The starting design was a nanobody (VHH) modelled against the ribonuclease VapC from Acidobacteriota. All structures and outcomes here come from computer prediction, so real binding could differ.

Target: MSVGRKPSVSSPVVLDTSAIVALLDEEPGADLVRSVIFNAAISAVTLAEAYSILSKRGQDGIAALSEIRFAIEHVIPFTEDQAETAGALRGPTKHAGLSLGDRACIALAIALGVELYTADRIWATLNLPCTIKLIR

Starting design: EVQLQESGGGLVQAGGSLRLSCAASGRTSSIFLMGWFRQAPGKEREFVAEIFLSSGRTYYADSVKGRFTISRDNAKNTVYLQMNSLKPEDTAVYYCAALNRDGTRVTYWGQGTQVTVSS

Computed backbone of the complex, before any changes:
């Protein structure tokens, strides 16, 4: 039987590509991402974007991302329901230039009902139907 | 199942040093990451340091870089946190964490050890 007090358990969170890049590049905000990464989920689309960035950086970048991937609790497939949500987000986000990949990440956070962690400040200005947490 | 036991906490004056230990026991062969987190009263738990066991790669929170060092003794399944130049803001309960992946990814936490830094 467990004895003594357990630490607080954070709610699951979604990370976008900029949060993953902050880990890879040790940018401001990386510490916050590391504080939550054990309870993090990412879209498979976000993972694809992270690997695409690594194709430009060689084998050391791939090894670092592989370790980060293992620390992330869940990689979530991009589903038809998420695709519908991502499509519906185009109009409200067009002026800010959010890509399909960005909207897929937002669609995941909406589907899970959880906070989305990002370095991209403009996301916090968009009145999105999920809570945006800036990592810096 | 993995059990984590922290030790080495205590009361120390500012500028002093402490060494925390975290011994892992049980099914330890698939642990791939161990680290330290801390939580002060009324604050969220925050990352302190971690070590990836295969690569040896380490990461530190900005607030502790240059003062804290994480290390591992593979033969003892133990990680250490050497804490130098301690400041009152380092006062917290320090928790060891381990990530195990043997089919299913599982996070294990220790019970915590108190570190108190007096001015």
């Amino acid at each position: 039987m467990s004895v003594g007090r357990k630490p607080s358990v954070s709610s699951p969170v979604v990370l976008d590509t900029s949060a993953i890049v902050a880990l890879l590049d040790e940018e401001p905000g990386a510490d916050l991402v590391r504080s939550v990464i054990f309870n993090a989920a990412i879209s498979a689309v976000t993972l694809a974007e992270a690997y695409s960035i690594l194709s430009k950086r060689g084998q050391d970048g791939i090894a670092a991302l592989s370790e980060i991937r293992f620390a992330i609790e869940h990689v979530i497939p991009f589903t038809e329901d998420q695709a519908e949500t991502a499509g519906a987000l185009r109009g409200p986000t067009k002026h800010a230039g959010l890509s399909l990949g960005d909207r897929a990440c937002i669609a995941l956070a909406i589907a899970l009902g959880v906070e989305l962690y990002t370095a991209d400040r403009i996301w916090a200005t968009l009145n999105l139907p999920c809570t945006i947490k800036l990592i810096r | 199942e993995v059990q984590l036991q922290e030790s080495g906490g205590g009361l120390v004056q500012a500028g002093g040093s402490l060494r925390l230990s975290c011994a892992a026991s049980g099914r330890t062969s698939s642990i791939f990451l161990m680290g330290w987190f801390r939580q002060a009263p009324g604050k969220e738990r925050e990352f302190v340091a971690e070590i990836f066991l295969s690569s040896g790669r380490t990461y530190y929170a900005d607030s502790v870089k240059g003062r804290f060092t994480i290390s591992r003794d593979n033969a003892k399944n133990t990680v250490y946190l050497q804490m130098n130049s301690l400041k009152p803001e380092d006062t917290a309960v320090y928790y060891c964490a381990a990530l195990n992946r043997d089919g299913t990814r599982v996070t294990y936490w220790g019970q915590g050890t108190q570190v108190t830094v007096s001015s």

Residues are numbered sequentially along each chain, not by an antibody scheme. The nanobody sat side-on, using framework as well as loops. Its L33, F37, L99 and W109 gathered around the target's F38, while F47 lay against the target's R34 and S35. In CDR2, E50 and R57 made salt bridges to the target's R34 and E67, respectively. In CDR3, R105 hydrogen-bonded to the target backbone at F70 and A71.

## Design 1: L33M/F52W

L33M/F52W came out ahead of the start in the prediction. In CDR1, methionine packed on the target's F38 as leucine had. In CDR2, F52 had rested only on the target's E67, whereas the larger tryptophan also reached F70 and A71. That extra nonpolar coverage is a plausible reason for the gain, though neither mutation was tried alone. This became the working design.

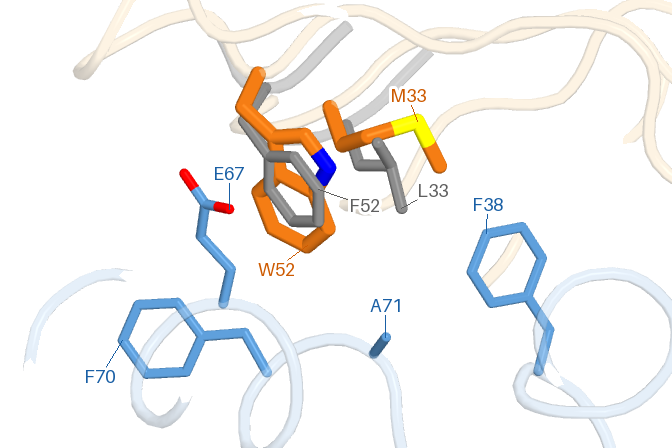
F52W and L33M near the target's F38, E67, F70 and A71, with old side chains gray, new ones orange and target residues blue. The close-ups each come from a single predicted structure, whose polar contacts are dashed; the text follows the consensus of the predictions, so the two can differ.

## Design 2: Y59V

Y59V fell far behind the working design in the prediction. The CDR2 tyrosine had packed on the target's R34 and hydrogen-bonded to E67. Valine is much shorter and has no hydroxyl, so it probably could do neither job, and the model no longer placed the nanobody with confidence.

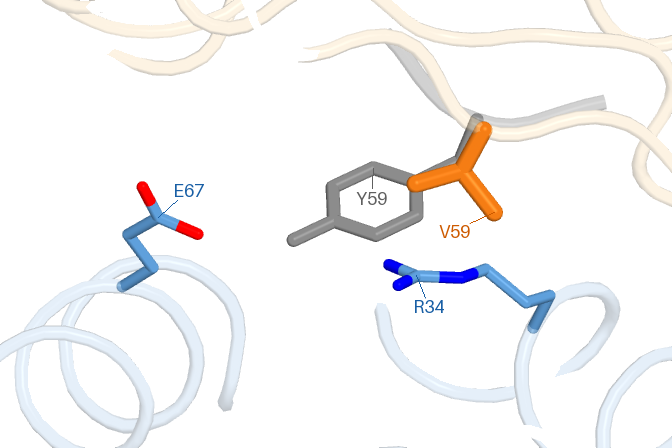
Y59V with the target's R34 and E67.

## Design 3: R105S

With R105S, the design came out far behind, with no reliable docking. In the working design, this CDR3 arginine hydrogen-bonded to the backbone of the target's F38 and lay along A71, I72 and E73. Serine can hydrogen-bond too, but likely lacked the reach.

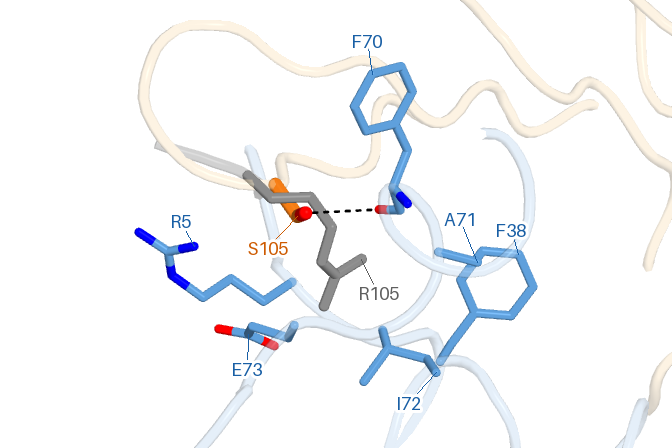
R105S with target residues including F38, A71, I72 and E73.

## Design 4: Y59D

Y59D also finished far behind in the prediction, and its placement was uncertain. Aspartate removed the ring that lay on the target's R34. It might in principle pair with that arginine, but it is short and would bring negative charge toward the target's E26 and E67.

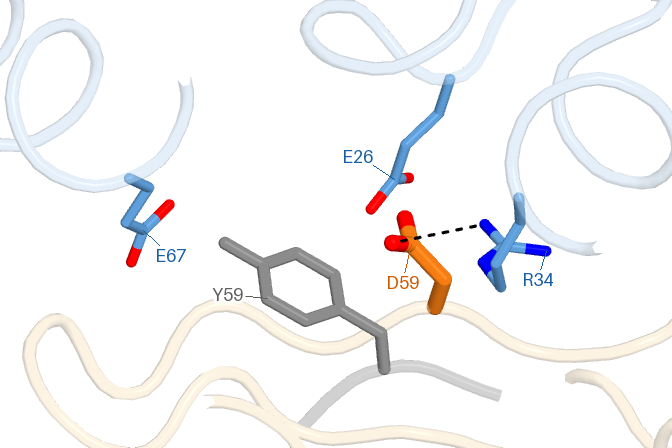
Y59D with the target's E26, R34 and E67.

## Design 5: W52V/R105L

The prediction put W52V/R105L far behind, without a dependable pose. Valine gave up the broad ring that covered the target's E67, F70 and A71, while leucine could not keep the arginine's hydrogen bond to the target backbone. Either loss could have mattered.

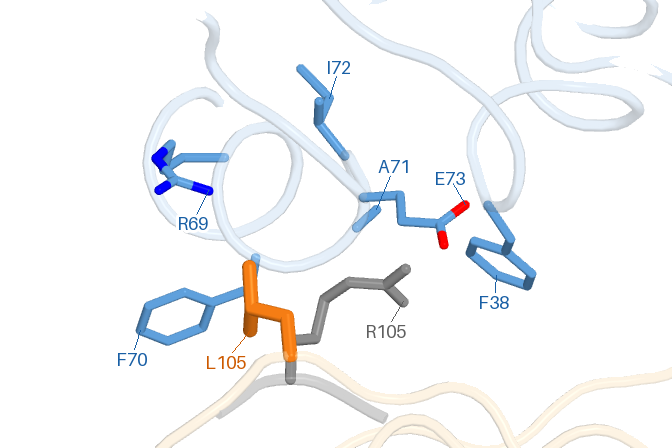
R105L, laid onto the earlier design's pose, near the target's F38, A71, I72 and E73.

## Design 6: R105F

R105F came out far behind as well. Phenylalanine offered bulk for packing along the target's A71 to E73, but no charge or hydrogen-bond donor, and no convincing complex emerged. Size alone was apparently not enough.

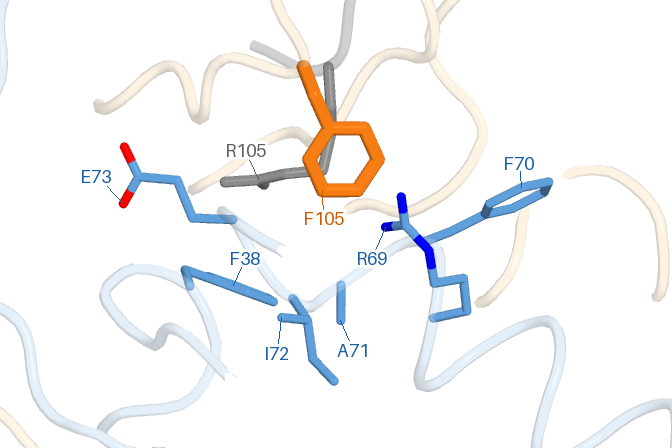
R105F, overlaid on the earlier pose, near the target's F38, A71, I72 and E73.

## Design 7: R101E

R101E came out about level with the working design. The CDR3 arginine had packed on the target's F70, close to the like charge of R69. Glutamate removed that repulsion but made no lasting contact, and the binder's R105 lost its packing on A71. These effects may have cancelled, and the mutation was not kept.

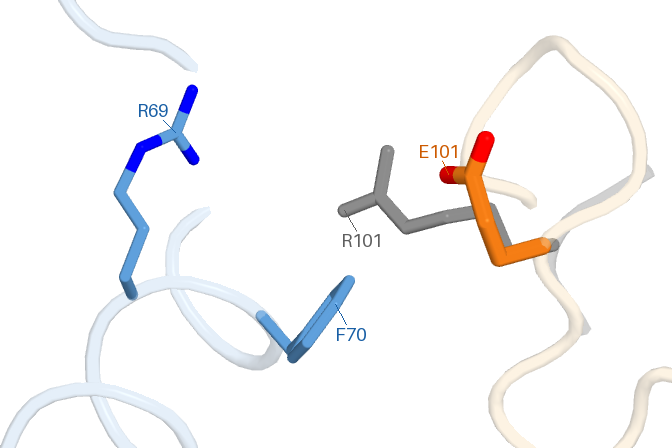
R101E with the target's R69 and F70.

## Design 8: Y59L/A97G

Y59L/A97G landed far behind in the prediction, with no trustworthy pose. Leucine lacked the tyrosine's flat ring for the target's R34 and its hydroxyl for E67. A97 in CDR3 had only grazed the target's F38. The earlier results make Y59L the likelier cause, although glycine could also have loosened the base of the loop.

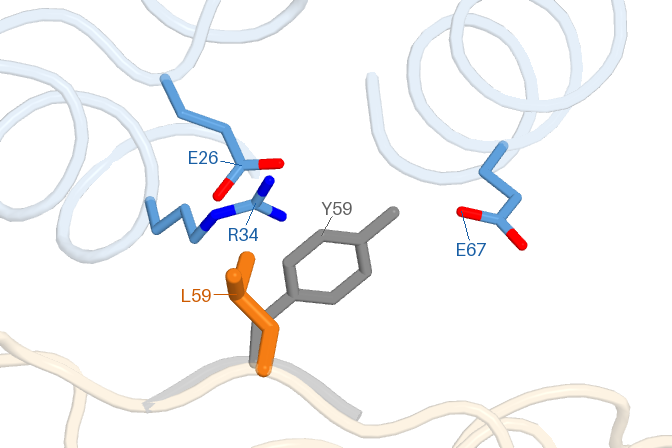
Y59L, placed on the earlier pose, with the target's E26, R34 and E67.

## Design 9: R105L

On its own, R105L came out far behind and left the docking unresolved. Like serine and phenylalanine, leucine lacks arginine's combination of length, charge and hydrogen-bond donors, which seems to suit the target's exposed backbone. This mutation was enough to account for design 5, so that result said little about W52V.

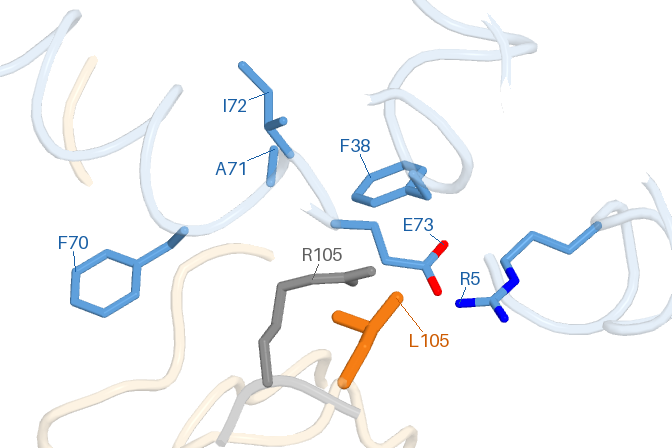
R105L with target residues including F38, F70, A71, I72 and E73.

## Design 10: R57L/L99F/R101E

R57L/L99F/R101E trailed far behind in the prediction, with no settled pose. R57L removed a salt bridge to the target's E67, and L99F put a larger ring where leucine had fitted against F38 and A71. Since R101E alone had made little difference, suspicion fell on the other two, which could not be separated.

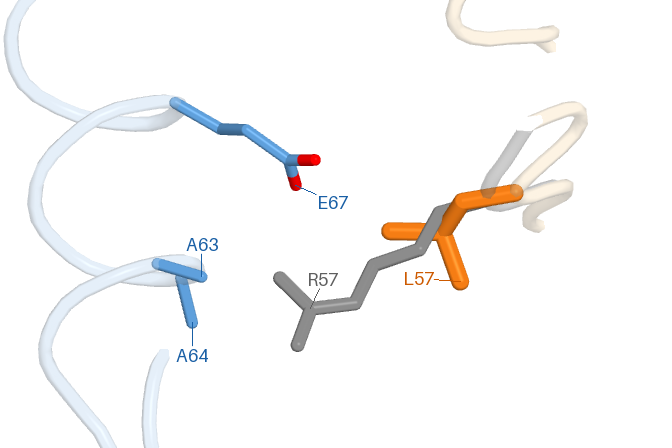
R57L, laid onto the earlier pose, with the target's A63, A64 and E67.

## Design 11: L99N/R105F

The prediction left L99N/R105F far behind and could not dock it confidently. Asparagine brought a polar amide to the target's nonpolar F38 and A71, which looks like a poor match. However, R105F had already cost the pose by itself, so the effect of L99N stayed unknown.

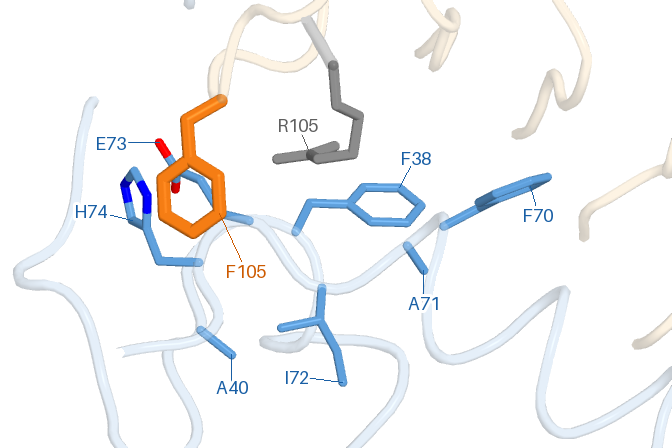
R105F, overlaid on the earlier pose, near the target's F38 and F70 to H74.

## Design 12: W52H/R101M/R105F

W52H/R101M/R105F came out far behind, again with an uncertain placement. Histidine offered less surface than tryptophan to the target's E67, F70 and A71, and methionine removed the positive charge near R69. Whatever they did was masked by R105F and its loss of backbone hydrogen bonding.

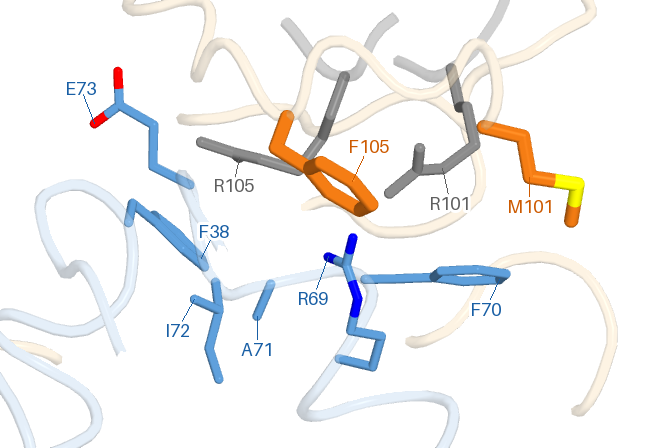
R105F and R101M, placed on the earlier pose, near the target's F38, R69, F70 and E73.

## Design 13: T107V

T107V came out far ahead in the prediction. This CDR3 position packed on the target's F38 both before and after. Valine has nearly the shape of threonine, with a methyl in place of the hydroxyl, so it probably gave that aromatic ring a better nonpolar neighbor without crowding it. The binder's R105 also gained a hydrogen bond to the backbone of the target's F70. T107V joined the working design.

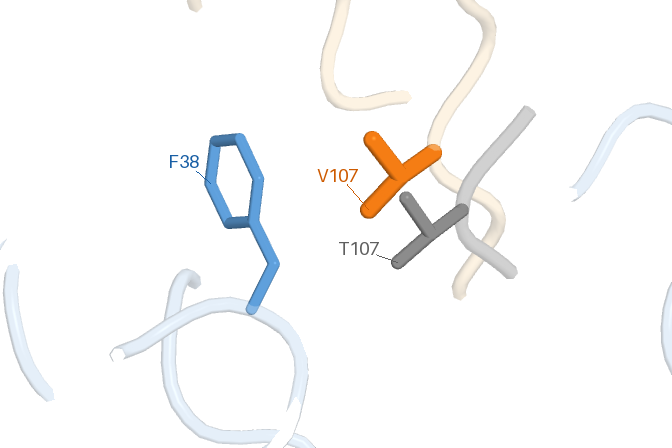
T107V with the target's F38.

## Design 14: F32K

F32K moved ahead of the updated working design in the prediction. Neither side chain at this CDR1 position held a consistent target contact in this comparison, so the contacts do not directly explain the gain. Elsewhere, the binder's W52 packed on the target's A71 and R57 picked up A63, perhaps through a small shift in seating. The mutation was carried forward.

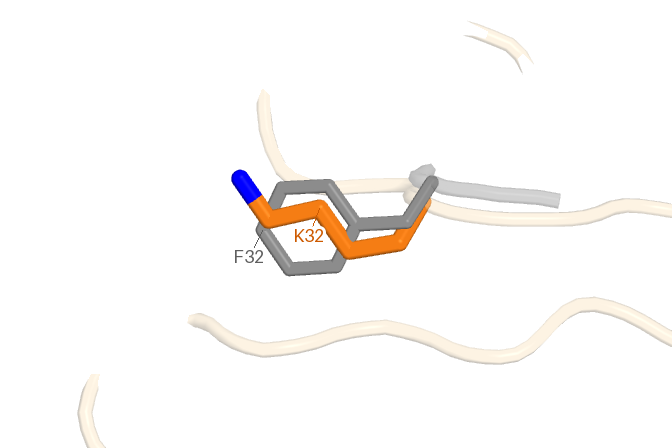
F32K, with no target residue close enough to be drawn.

## Design 15: T58I/R101D/T104G

T58I/R101D/T104G came out ahead and became the working design. Position 58 in CDR2 and position 104 in CDR3 had no stable target contacts before or after, while D101 packed on the target's F70 as arginine had. The binder's L99 gained packing on F38 and R105 on F70, though W52 lost F70. Glycine may have let CDR3 settle differently, and aspartate may suit the target's nearby R69, but no single mutation can be credited.

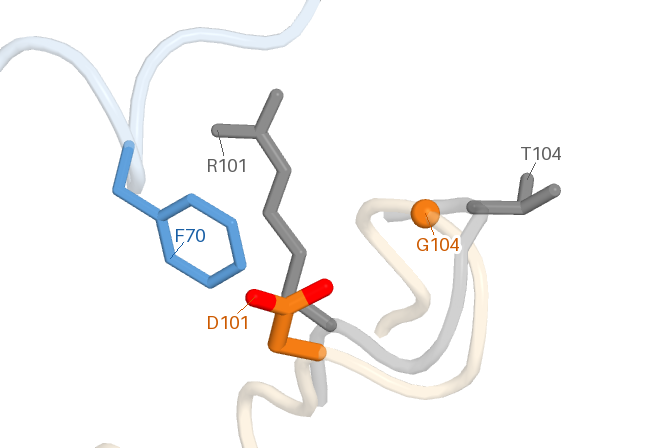
R101D and T104G with the target's F70.

## Design 16: N100Y

N100Y finished roughly even with the working design in the prediction. Asparagine and tyrosine alike only brushed the target's F70, so the larger CDR3 side chain found little to pack against. The binder's R105 gained contact with A71 while W109 lost P7. The mutation was not kept.

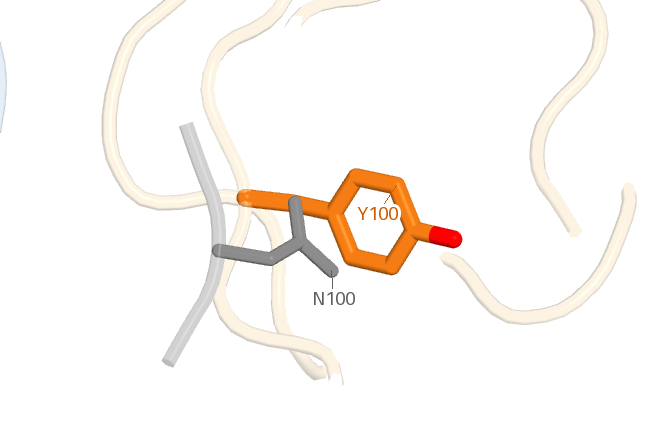
N100Y, with no target residue near enough to be shown.

## The resulting nanobody

Design 15 was the best overall, carrying F32K/L33M/F52W/T58I/R101D/T104G/T107V. It came out far ahead of the start in the prediction, with a confidently modelled interface.

Final sequence: EVQLQESGGGLVQAGGSLRLSCAASGRTSSIKMMGWFRQAPGKEREFVAEIWLSSGRIYYADSVKGRFTISRDNAKNTVYLQMNSLKPEDTAVYYCAALNDDGGRVVYWGQGTQVTVSS

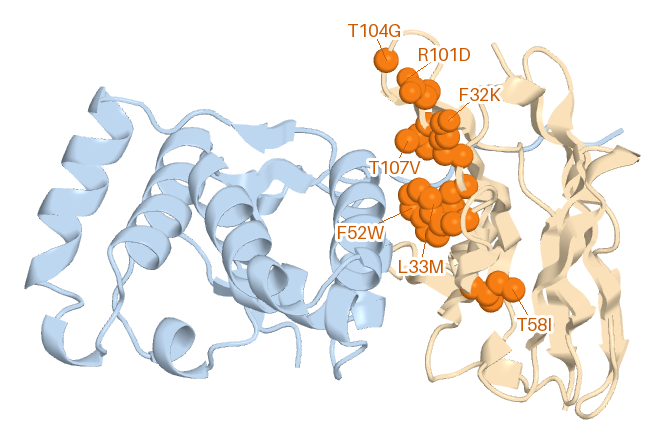
The whole final complex, with the target pale blue, the binder pale orange and side chains that differ from the start as orange spheres.

## What this target wants

The predictions favored a nonpolar surround for the target's F38, supplied by the binder's M33, F37, L99, V107 and W109. Valine over threonine at 107 was the clearest single gain. They also favored arginine at 105, which in the final model hydrogen-bonded to the target backbone at F38, F70, A71 and I72, and tyrosine at 59, which lay on the target's R34 and E26.

The binder's E50 and R57 kept their salt bridges to the target's R34 and E67, with F47 against R34 and S35 and W52 against E67 and A71. These look worth preserving, though their individual contributions were not isolated. Positions 32, 100 and 101 were more tolerant. The predictions argued most strongly against small or hydrophobic replacements for R105, and against aliphatic or acidic replacements for Y59.